Reading a minibinder's interface with a CheW-like domain

An arginine stands out from the leucines, valine and alanines of this site on a CheW-like domain-containing protein from Sphingomonadales. Facing it is an 87-residue minibinder. All structures and binding outcomes here come from computer modelling, not from measurement.

Target sequence: MDKLYLIATIAGQGVAIRAALVDSVVEIGAVSPVPLAAPHIAGLAALRSRLLTIICSEHALGITPSGKASSRAVIVEVDGHYYGLVVGTIDDARIIEADPVPIRARLEHGWARVALGTIEFEGESLILIDPHRLIAGPEEMAA

Starting binder: PSEEHRRLIEALGRVAARRDAALIVFEDGTIGVYVYSPRHGRVMEVARATPDKRAVVHVRDLDPPYYALADELIEVLRSHGVEVEVR

Predicted structure:
């Protein structure tokens, strides 16, 4: 399903994530901070028998957090590890026939780092996000 | 990080993934492994490995279902030349 995307918002900006990369969408409970972890790592949260590493998407983008708390997270699995990407709002998965196009506008550095392109949907320009880049954080060291 | 350190991160990551534990790599290269402890009602550190090839694995207060995780972490750490203190 290369045309199926999860639509959400981050810092008021509409985003799309390829649904094949999304494990689930959840409400997160209490987050346990991990001292000295990178700033974009909000901490750890338990979901059933599994720990999720909770990512503050706004910090990962280098954006001053809005102050509006959100407990909604998009769950992404990377090599057996589970991450919760905090988002503002979440819509359903949608089929979008338009192909992603390269970003032609100048984006702020944080968005430029994570964007794969844009997708036009219902009169809105959605940024197609690489969730691995959000998880990595703004100055994450390459292996 | 060195190729040797990267291999350690990957090996510990595979153990953590199989055991529903979380692995965090800190900016200084320190690696932490964490679980949720129903016994204590909080997230607990199971292991901490520093870049100087030293690690601590916490077993004393660890919930028994996590003993296998701790054993595997010790084995992986030692097989990568890390000096392990078991607490």
């Amino acid at each position: 399903m290369d045309k199926l995307y999860l639509i959400a918002t981050i810092a008021g900006q509409g985003v799309a994530i390829r649904a094949a990369l999304v494990d689930s969408v959840v409400e997160i409970g209490a987050v346990s901070p991990v001292p000295l972890a990178a700033p974009h790592i909000a901490g750890l949260a338990a979901l059933r028998s599994r720990l999720l590493t909770i990512i503050c998407s706004e910090h990962a983008l280098g954006i001053t957090p809005s102050g509006k708390a959100s407990s909604r997270a998009v769950i992404v699995e990377v090599d057996g590890h589970y991450y919760g990407l905090v988002v503002g709002t979440i819509d359903d998965a949608r089929i979008i026939e338009a192909d992603p196009v390269p970003i032609r506008a100048r984006l702020e550095h944080g968005w430029a780092r994570v964007a794969l392109g844009t997708i036009e949907f219902e009169g809105e320009s959605l940024i197609l996000i690489d969730p691995h880049r959000l998880i990595a954080g703004p100055e994450e060291m390459a292996a | 990080p060195s190729e040797e350190h990267r291999r350690l991160i990957e090996a510990l990551g595979r153990v953590a993934a199989r055991r529903d534990a979380a692995l965090i790599v800190f900016e200084d290269g320190t690696i932490g492994v964490y679980v949720y402890s129903p016994r204590h009602g909080r997230v607990m550190e199971v292991a901490r490995a520093t870049p100087d090839k030293r690690a601590v694995v916490h077993v004393r207060d660890l919930d028994p279902p996590y003993y296998a995780l701790a054993d595997e972490l010790i084995e992986v750490l030692r097989s990568h030349g890390v000096e392990v203190e078991v607490r």

Each mutant is made from the parent sequence, meaning the best binder so far, and compared with it. Mutations are always in the binder.

What happens with A16L, F26V and Y36L? Ala16, in the first helix, grazes target His81. On the first two strands, Phe26 rests on target Val34, Leu36 and Ala37, and Tyr36 on target Ala46 and Leu51.

Prediction: The mutant ranks far worse, with no reliable bound arrangement. Shrinking two aromatic side chains may strip away nonpolar contact, though no single mutation can be blamed.

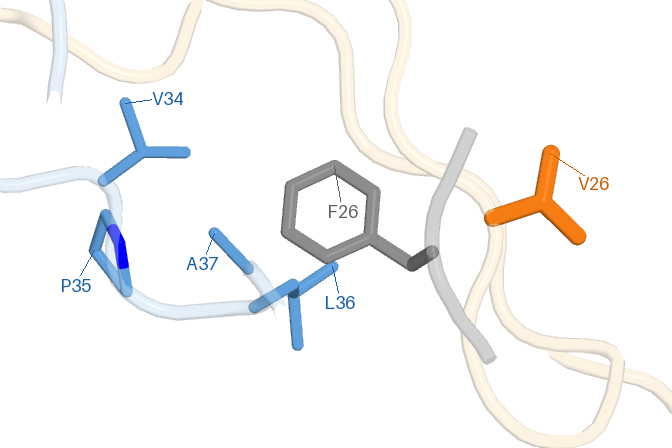
F26V near target Val34, Leu36 and Ala37, with the old side chain gray, the new one orange and target residues blue. Dashes in these pictures mark polar contacts in a single prediction; a bond that most other predictions lack is treated as absent in the text.

How do A22Q, V43I and P65S fare? Ala22, on the first strand, meets target Leu51, and Val43, on the third, meets target Ser32, Leu44 and Leu51. Pro65, in the second helix, has no lasting contact.

Prediction: Modelled binding is far weaker, and the binder's placement is uncertain. Two larger side chains may crowd target Leu51.

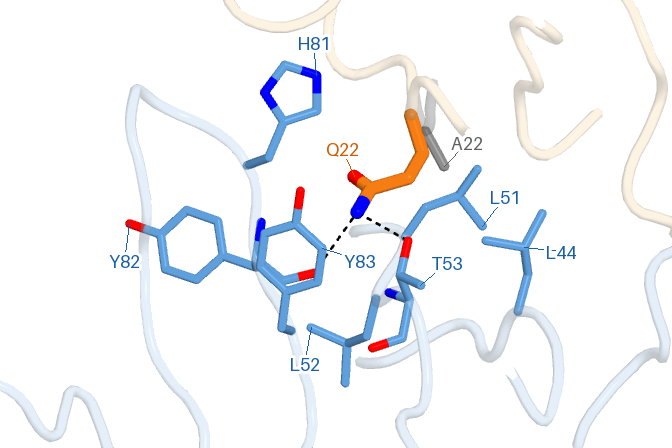
A22Q near target Leu44, Leu51 and Thr53.

What about F26A, Y36G and V43W? These remove the rings lying against target Leu36 and Ala46 and put a large one in place of the valine beside target Leu44.

Prediction: This is a large predicted loss, with no dependable complex. One tryptophan probably cannot replace two rings elsewhere, and glycine may loosen the strand.

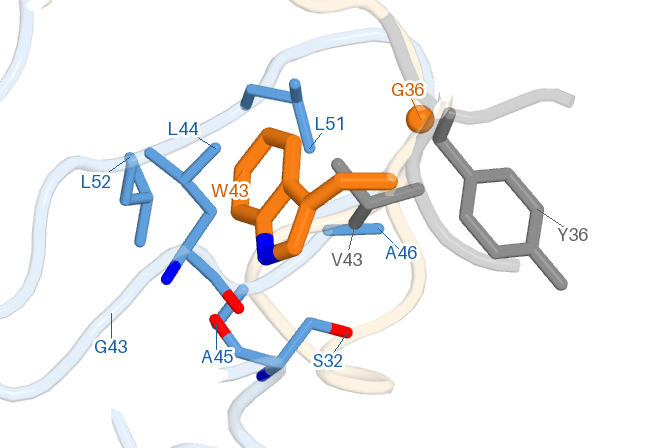
V43W and Y36G, laid onto the parent's pose, near target Ser32, Leu44, Ala46 and Leu51.

Where do A17L, D20E and Y34Q lead? Helix residue Ala17 touches target Gly80, loop residue Asp20 forms a salt bridge with target Arg50, and Tyr34, on the second strand, covers target Val34 and Leu44.

Prediction: The mutant ranks worse, and its contacts cannot be read reliably. Glutamate keeps the charge, so the added bulk at 17 or the lost ring at 34 seems a likelier cause.

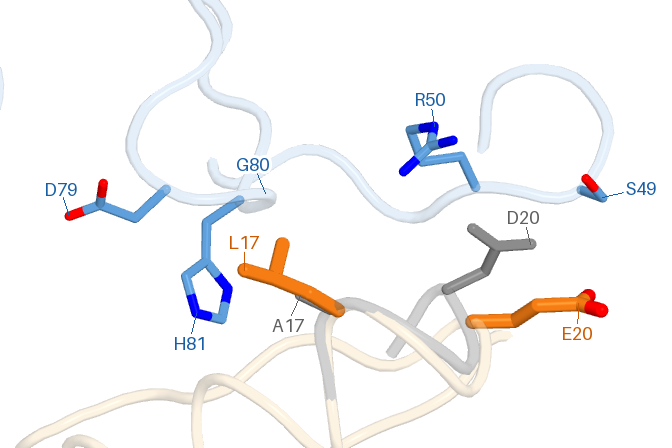
D20E and A17L, laid onto the parent's pose, near target Arg50 and Gly80.

What does A22S do alone, adding a hydroxyl to the alanine against target Leu51?

Prediction: Computed binding is weaker, with no clear placement. A polar group may be costly here if it sheds water without finding a hydrogen-bond partner.

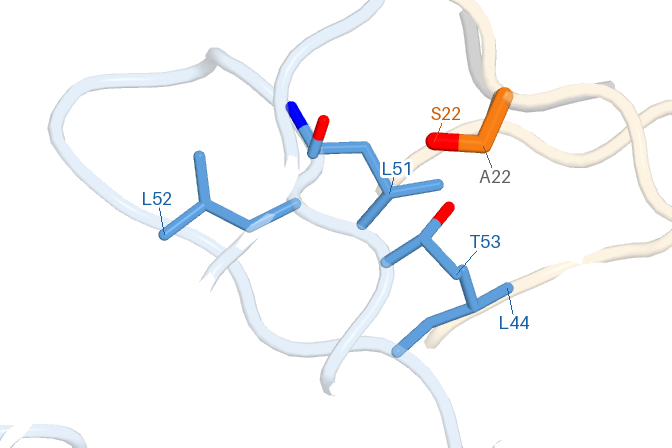
A22S near target Leu44, Leu51 and Thr53.

How do G13Q, A17S and V35L compare? The backbone of helix residue Gly13 hydrogen-bonds to target His81, Ala17 meets target Gly80, and strand residue Val35 only brushes target Leu51.

Prediction: The mutant comes out far behind, without a convincing bound structure. The helix may need glycine's small size to approach this part of the target.

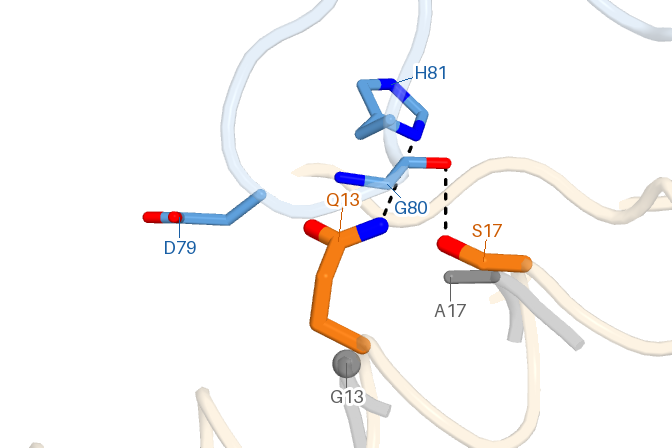
A17S and G13Q near target Asp79, Gly80 and His81.

What follows from V43M, which lengthens the side chain touching target Ser32, Leu44 and Leu51?

Prediction: It is a predicted loss, and the docking becomes doubtful. Both residues are nonpolar, so shape probably matters: valine is compact and favors strands, while methionine is long and flexible.

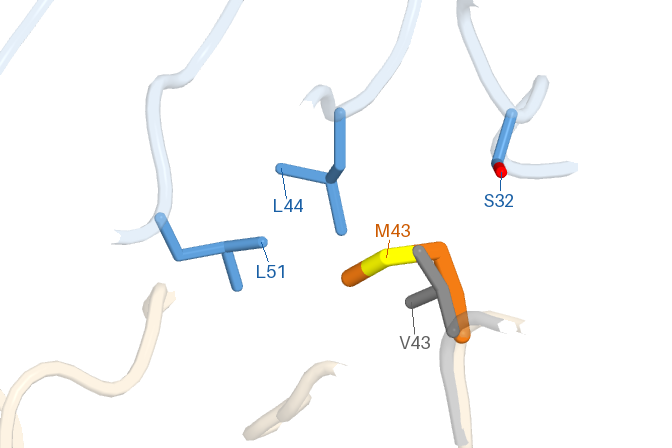
V43M near target Ser32, Leu44 and Leu51.

What if D20S removes the negative charge paired with target Arg50?

Prediction: The ranking is about the same. Ser20 only skims target Ser49, Arg50 and Leu51, suggesting that the salt bridge adds little. Charge pairs often trade against equally good interactions with water.

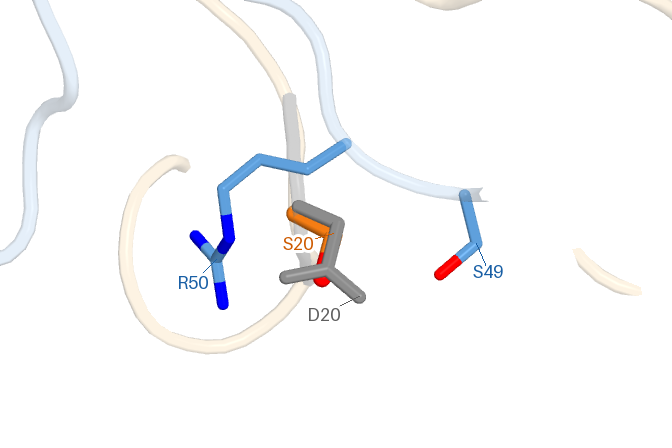
D20S near target Ser49 and Arg50.

What comes of P1Y, G13H and D20H? Pro1, at the binder's tip, brushes target Ala142 and Ala143, while Gly13 bonds to target His81 and Asp20 pairs with target Arg50.

Prediction: Expected binding is weaker, with the geometry unresolved. Since position 20 has already tolerated losing its charge, crowding at 13 is a plausible cause.

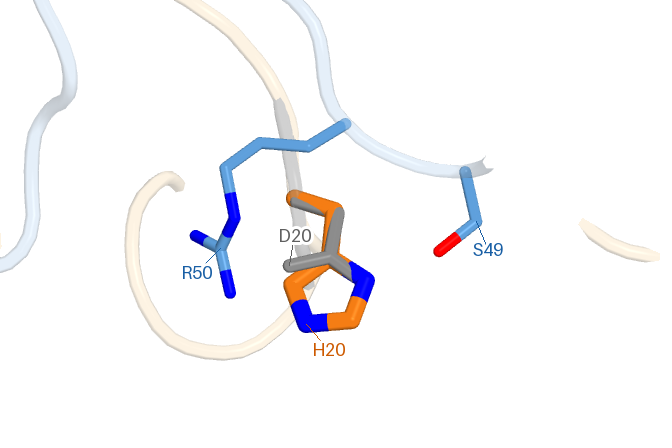
D20H near target Ser49 and Arg50.

And G13S, A17H and A21F? Gly13 and Ala17 meet target His81 and Gly80 respectively, and loop residue Ala21 lightly touches that same histidine.

Prediction: The mutant comes out behind and cannot be placed with confidence. All three residues grow, which may hold the binder away from the target.

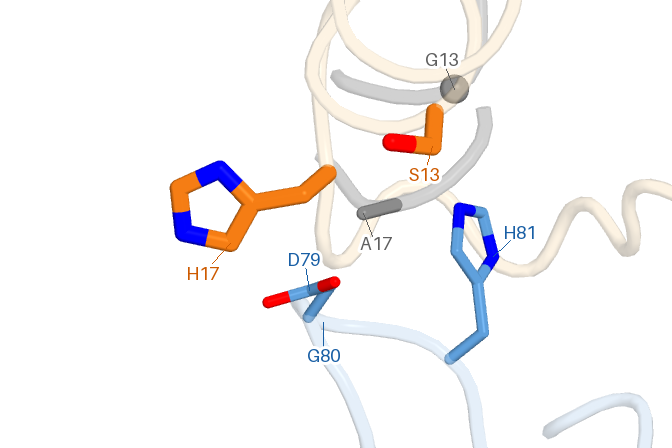
G13S and A17H near target Asp79, Gly80 and His81.

How does D20Y fare, swapping the acidic partner of target Arg50 for an aromatic ring?

Prediction: Modelled binding is essentially unchanged. Tyr20 lies against the arginine without a salt bridge, again suggesting that the charge is dispensable.

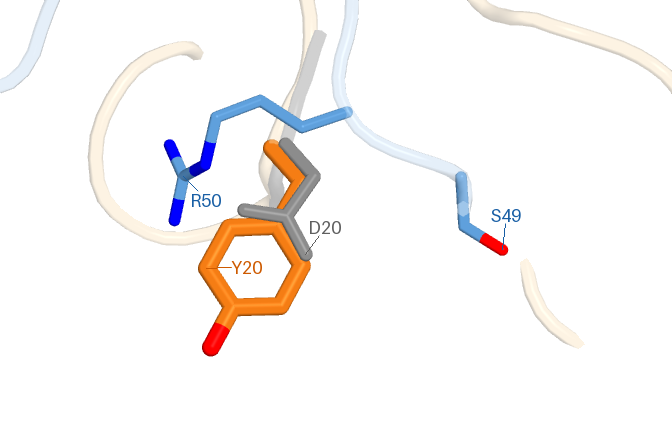
D20Y near target Ser49 and Arg50.

What do A17S, Y34R and V35L bring? Ala17 contacts target Gly80, Tyr34 covers target Val34 and Leu44, and Val35 just reaches target Leu51.

Prediction: They bring a large predicted loss and no trustworthy complex. Arginine probably suits that nonpolar patch poorly, but A17S and V35L also appeared together in an earlier large loss and may contribute.

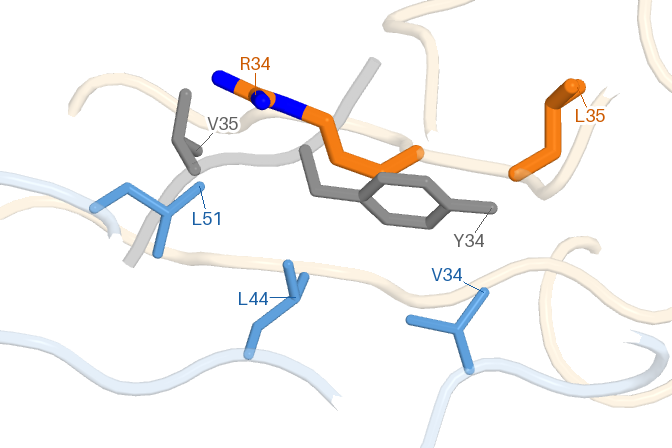
Y34R and V35L near target Val34, Leu44 and Leu51.

What is the effect of P1V, E27K and V43G? Pro1 grazes the target's tail, loop residue Glu27 grazes target Ala38 and Pro39, and Val43 sits against target Ser32, Leu44 and Leu51.

Prediction: The mutant ranks worse, its position uncertain. Losing the valine side chain seems the simplest explanation, although the charge reversal is not tested separately.

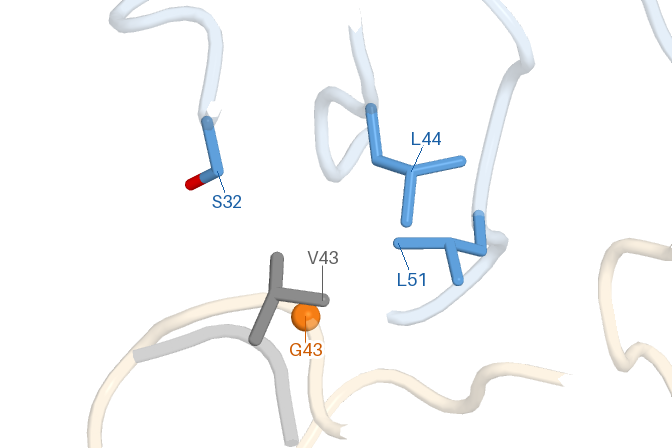
V43G near target Ser32, Leu44 and Leu51.

What about I24V, which trims one carbon from the first-strand residue against target Ile41 and Leu44?

Prediction: Computed binding is weaker, and no firm arrangement emerges. Isoleucine's extra reach may be needed to fill the space between these nonpolar side chains.

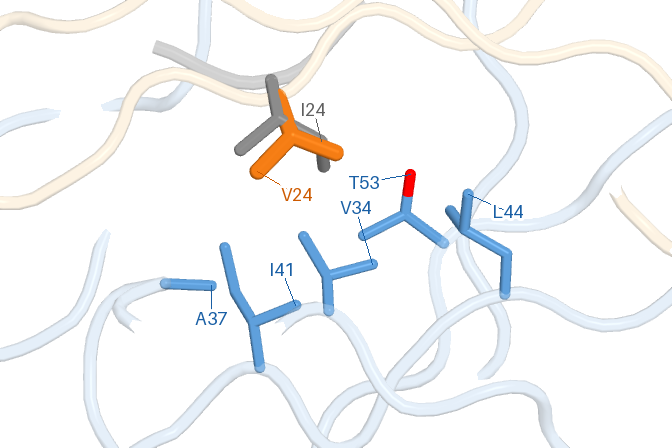
I24V near target Val34, Ile41 and Leu44.

What does Y67R do at a second-helix position with no persistent target contact?

Prediction: The mutant ranks better and becomes the parent sequence, so Y67R is carried forward. Arg67 has no persistent contact either, so the contacts do not explain the predicted gain.

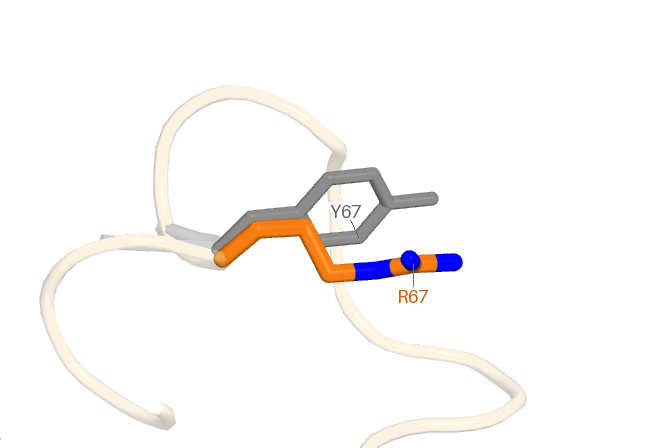
Y67R, with no target residue close enough to be drawn.

On this new parent, how does D20L fare, replacing the aspartate paired with target Arg50?

Prediction: It comes out about level and is not kept. Leu20 makes only glancing contact with target Ser49, Arg50 and Leu51, consistent with a tolerant position.

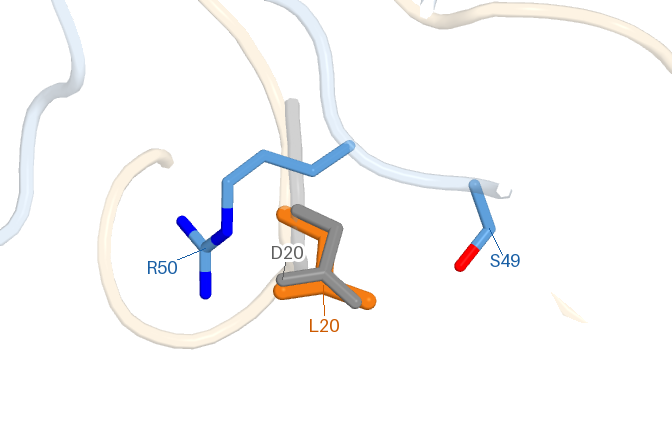
D20L near target Ser49 and Arg50.

What if D20L comes with F26L and K53G? Asp20 pairs with target Arg50, Phe26 rests on target Val34, Leu36 and Ala37, and Lys53, on the fourth strand, has no regular target contact.

Prediction: Modelled binding is far stronger, and all three mutations enter the parent sequence. Leu20 lies against target Arg50, while Leu26 keeps target Leu36 and Ala37 but lets go of Val34. Binder Glu27 gains a backbone-to-backbone hydrogen bond with target Leu36 and contact with target Ala37, and binder Ala22 loses a contact with target Leu44. The smaller leucine at 26 may let the two backbones approach while preserving nonpolar contact that valine or alanine might not reach. D20L alone changes little, but the effects of F26L and K53G cannot be separated.

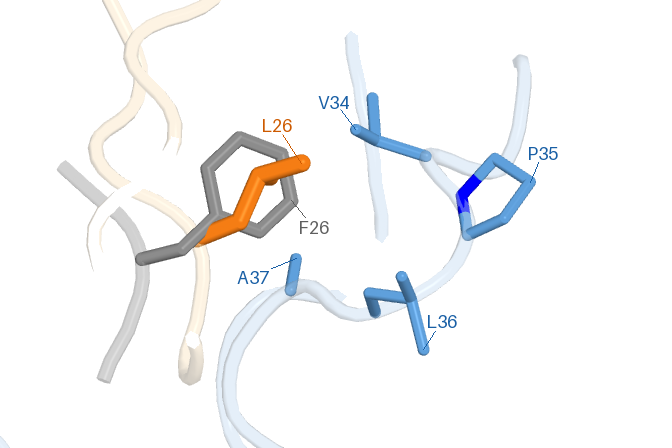
F26L near target Val34, Pro35, Leu36 and Ala37.

The best design carries D20L, F26L, K53G and Y67R. It ranks far better than the start, and its interface is predicted with confidence.

Final binder: PSEEHRRLIEALGRVAARRLAALIVLEDGTIGVYVYSPRHGRVMEVARATPDGRAVVHVRDLDPPYRALADELIEVLRSHGVEVEVR

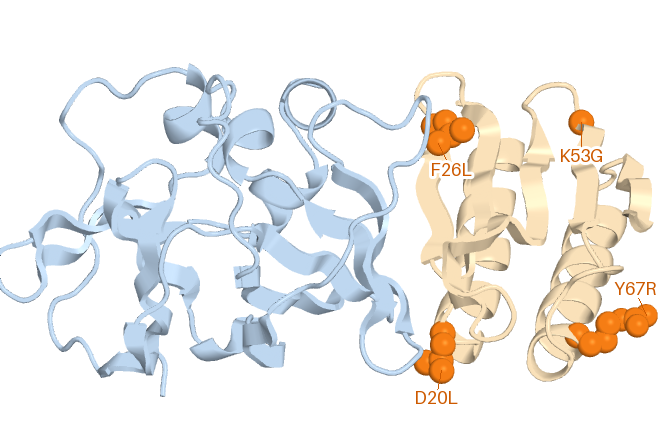
The final complex, with the target pale blue, the binder pale orange and side chains that differ from the start as orange spheres.

The predictions favor a closely fitted, largely nonpolar sheet over target Val34, Ile41, Leu44 and Leu51. The clearest evidence is for a small nonpolar Ala22, a full-length Ile24 and a compact Val43 on the binder, since a modest single mutation at each ranks worse. Binder Tyr34 and Tyr36 appear best left aromatic, and Gly13 and Ala17 best left small beside target His81 and Gly80, though this rests on combined mutations.

At the edge of that sheet, the favored design sets Leu26 against target Leu36 and Ala37, with a backbone hydrogen bond from binder Glu27. Position 20 accepts serine, tyrosine or leucine, so a salt bridge to target Arg50 seems optional. The predictions argue against crowding the first helix, hollowing out the sheet's contacts, or adding polar groups against the target's nonpolar patch.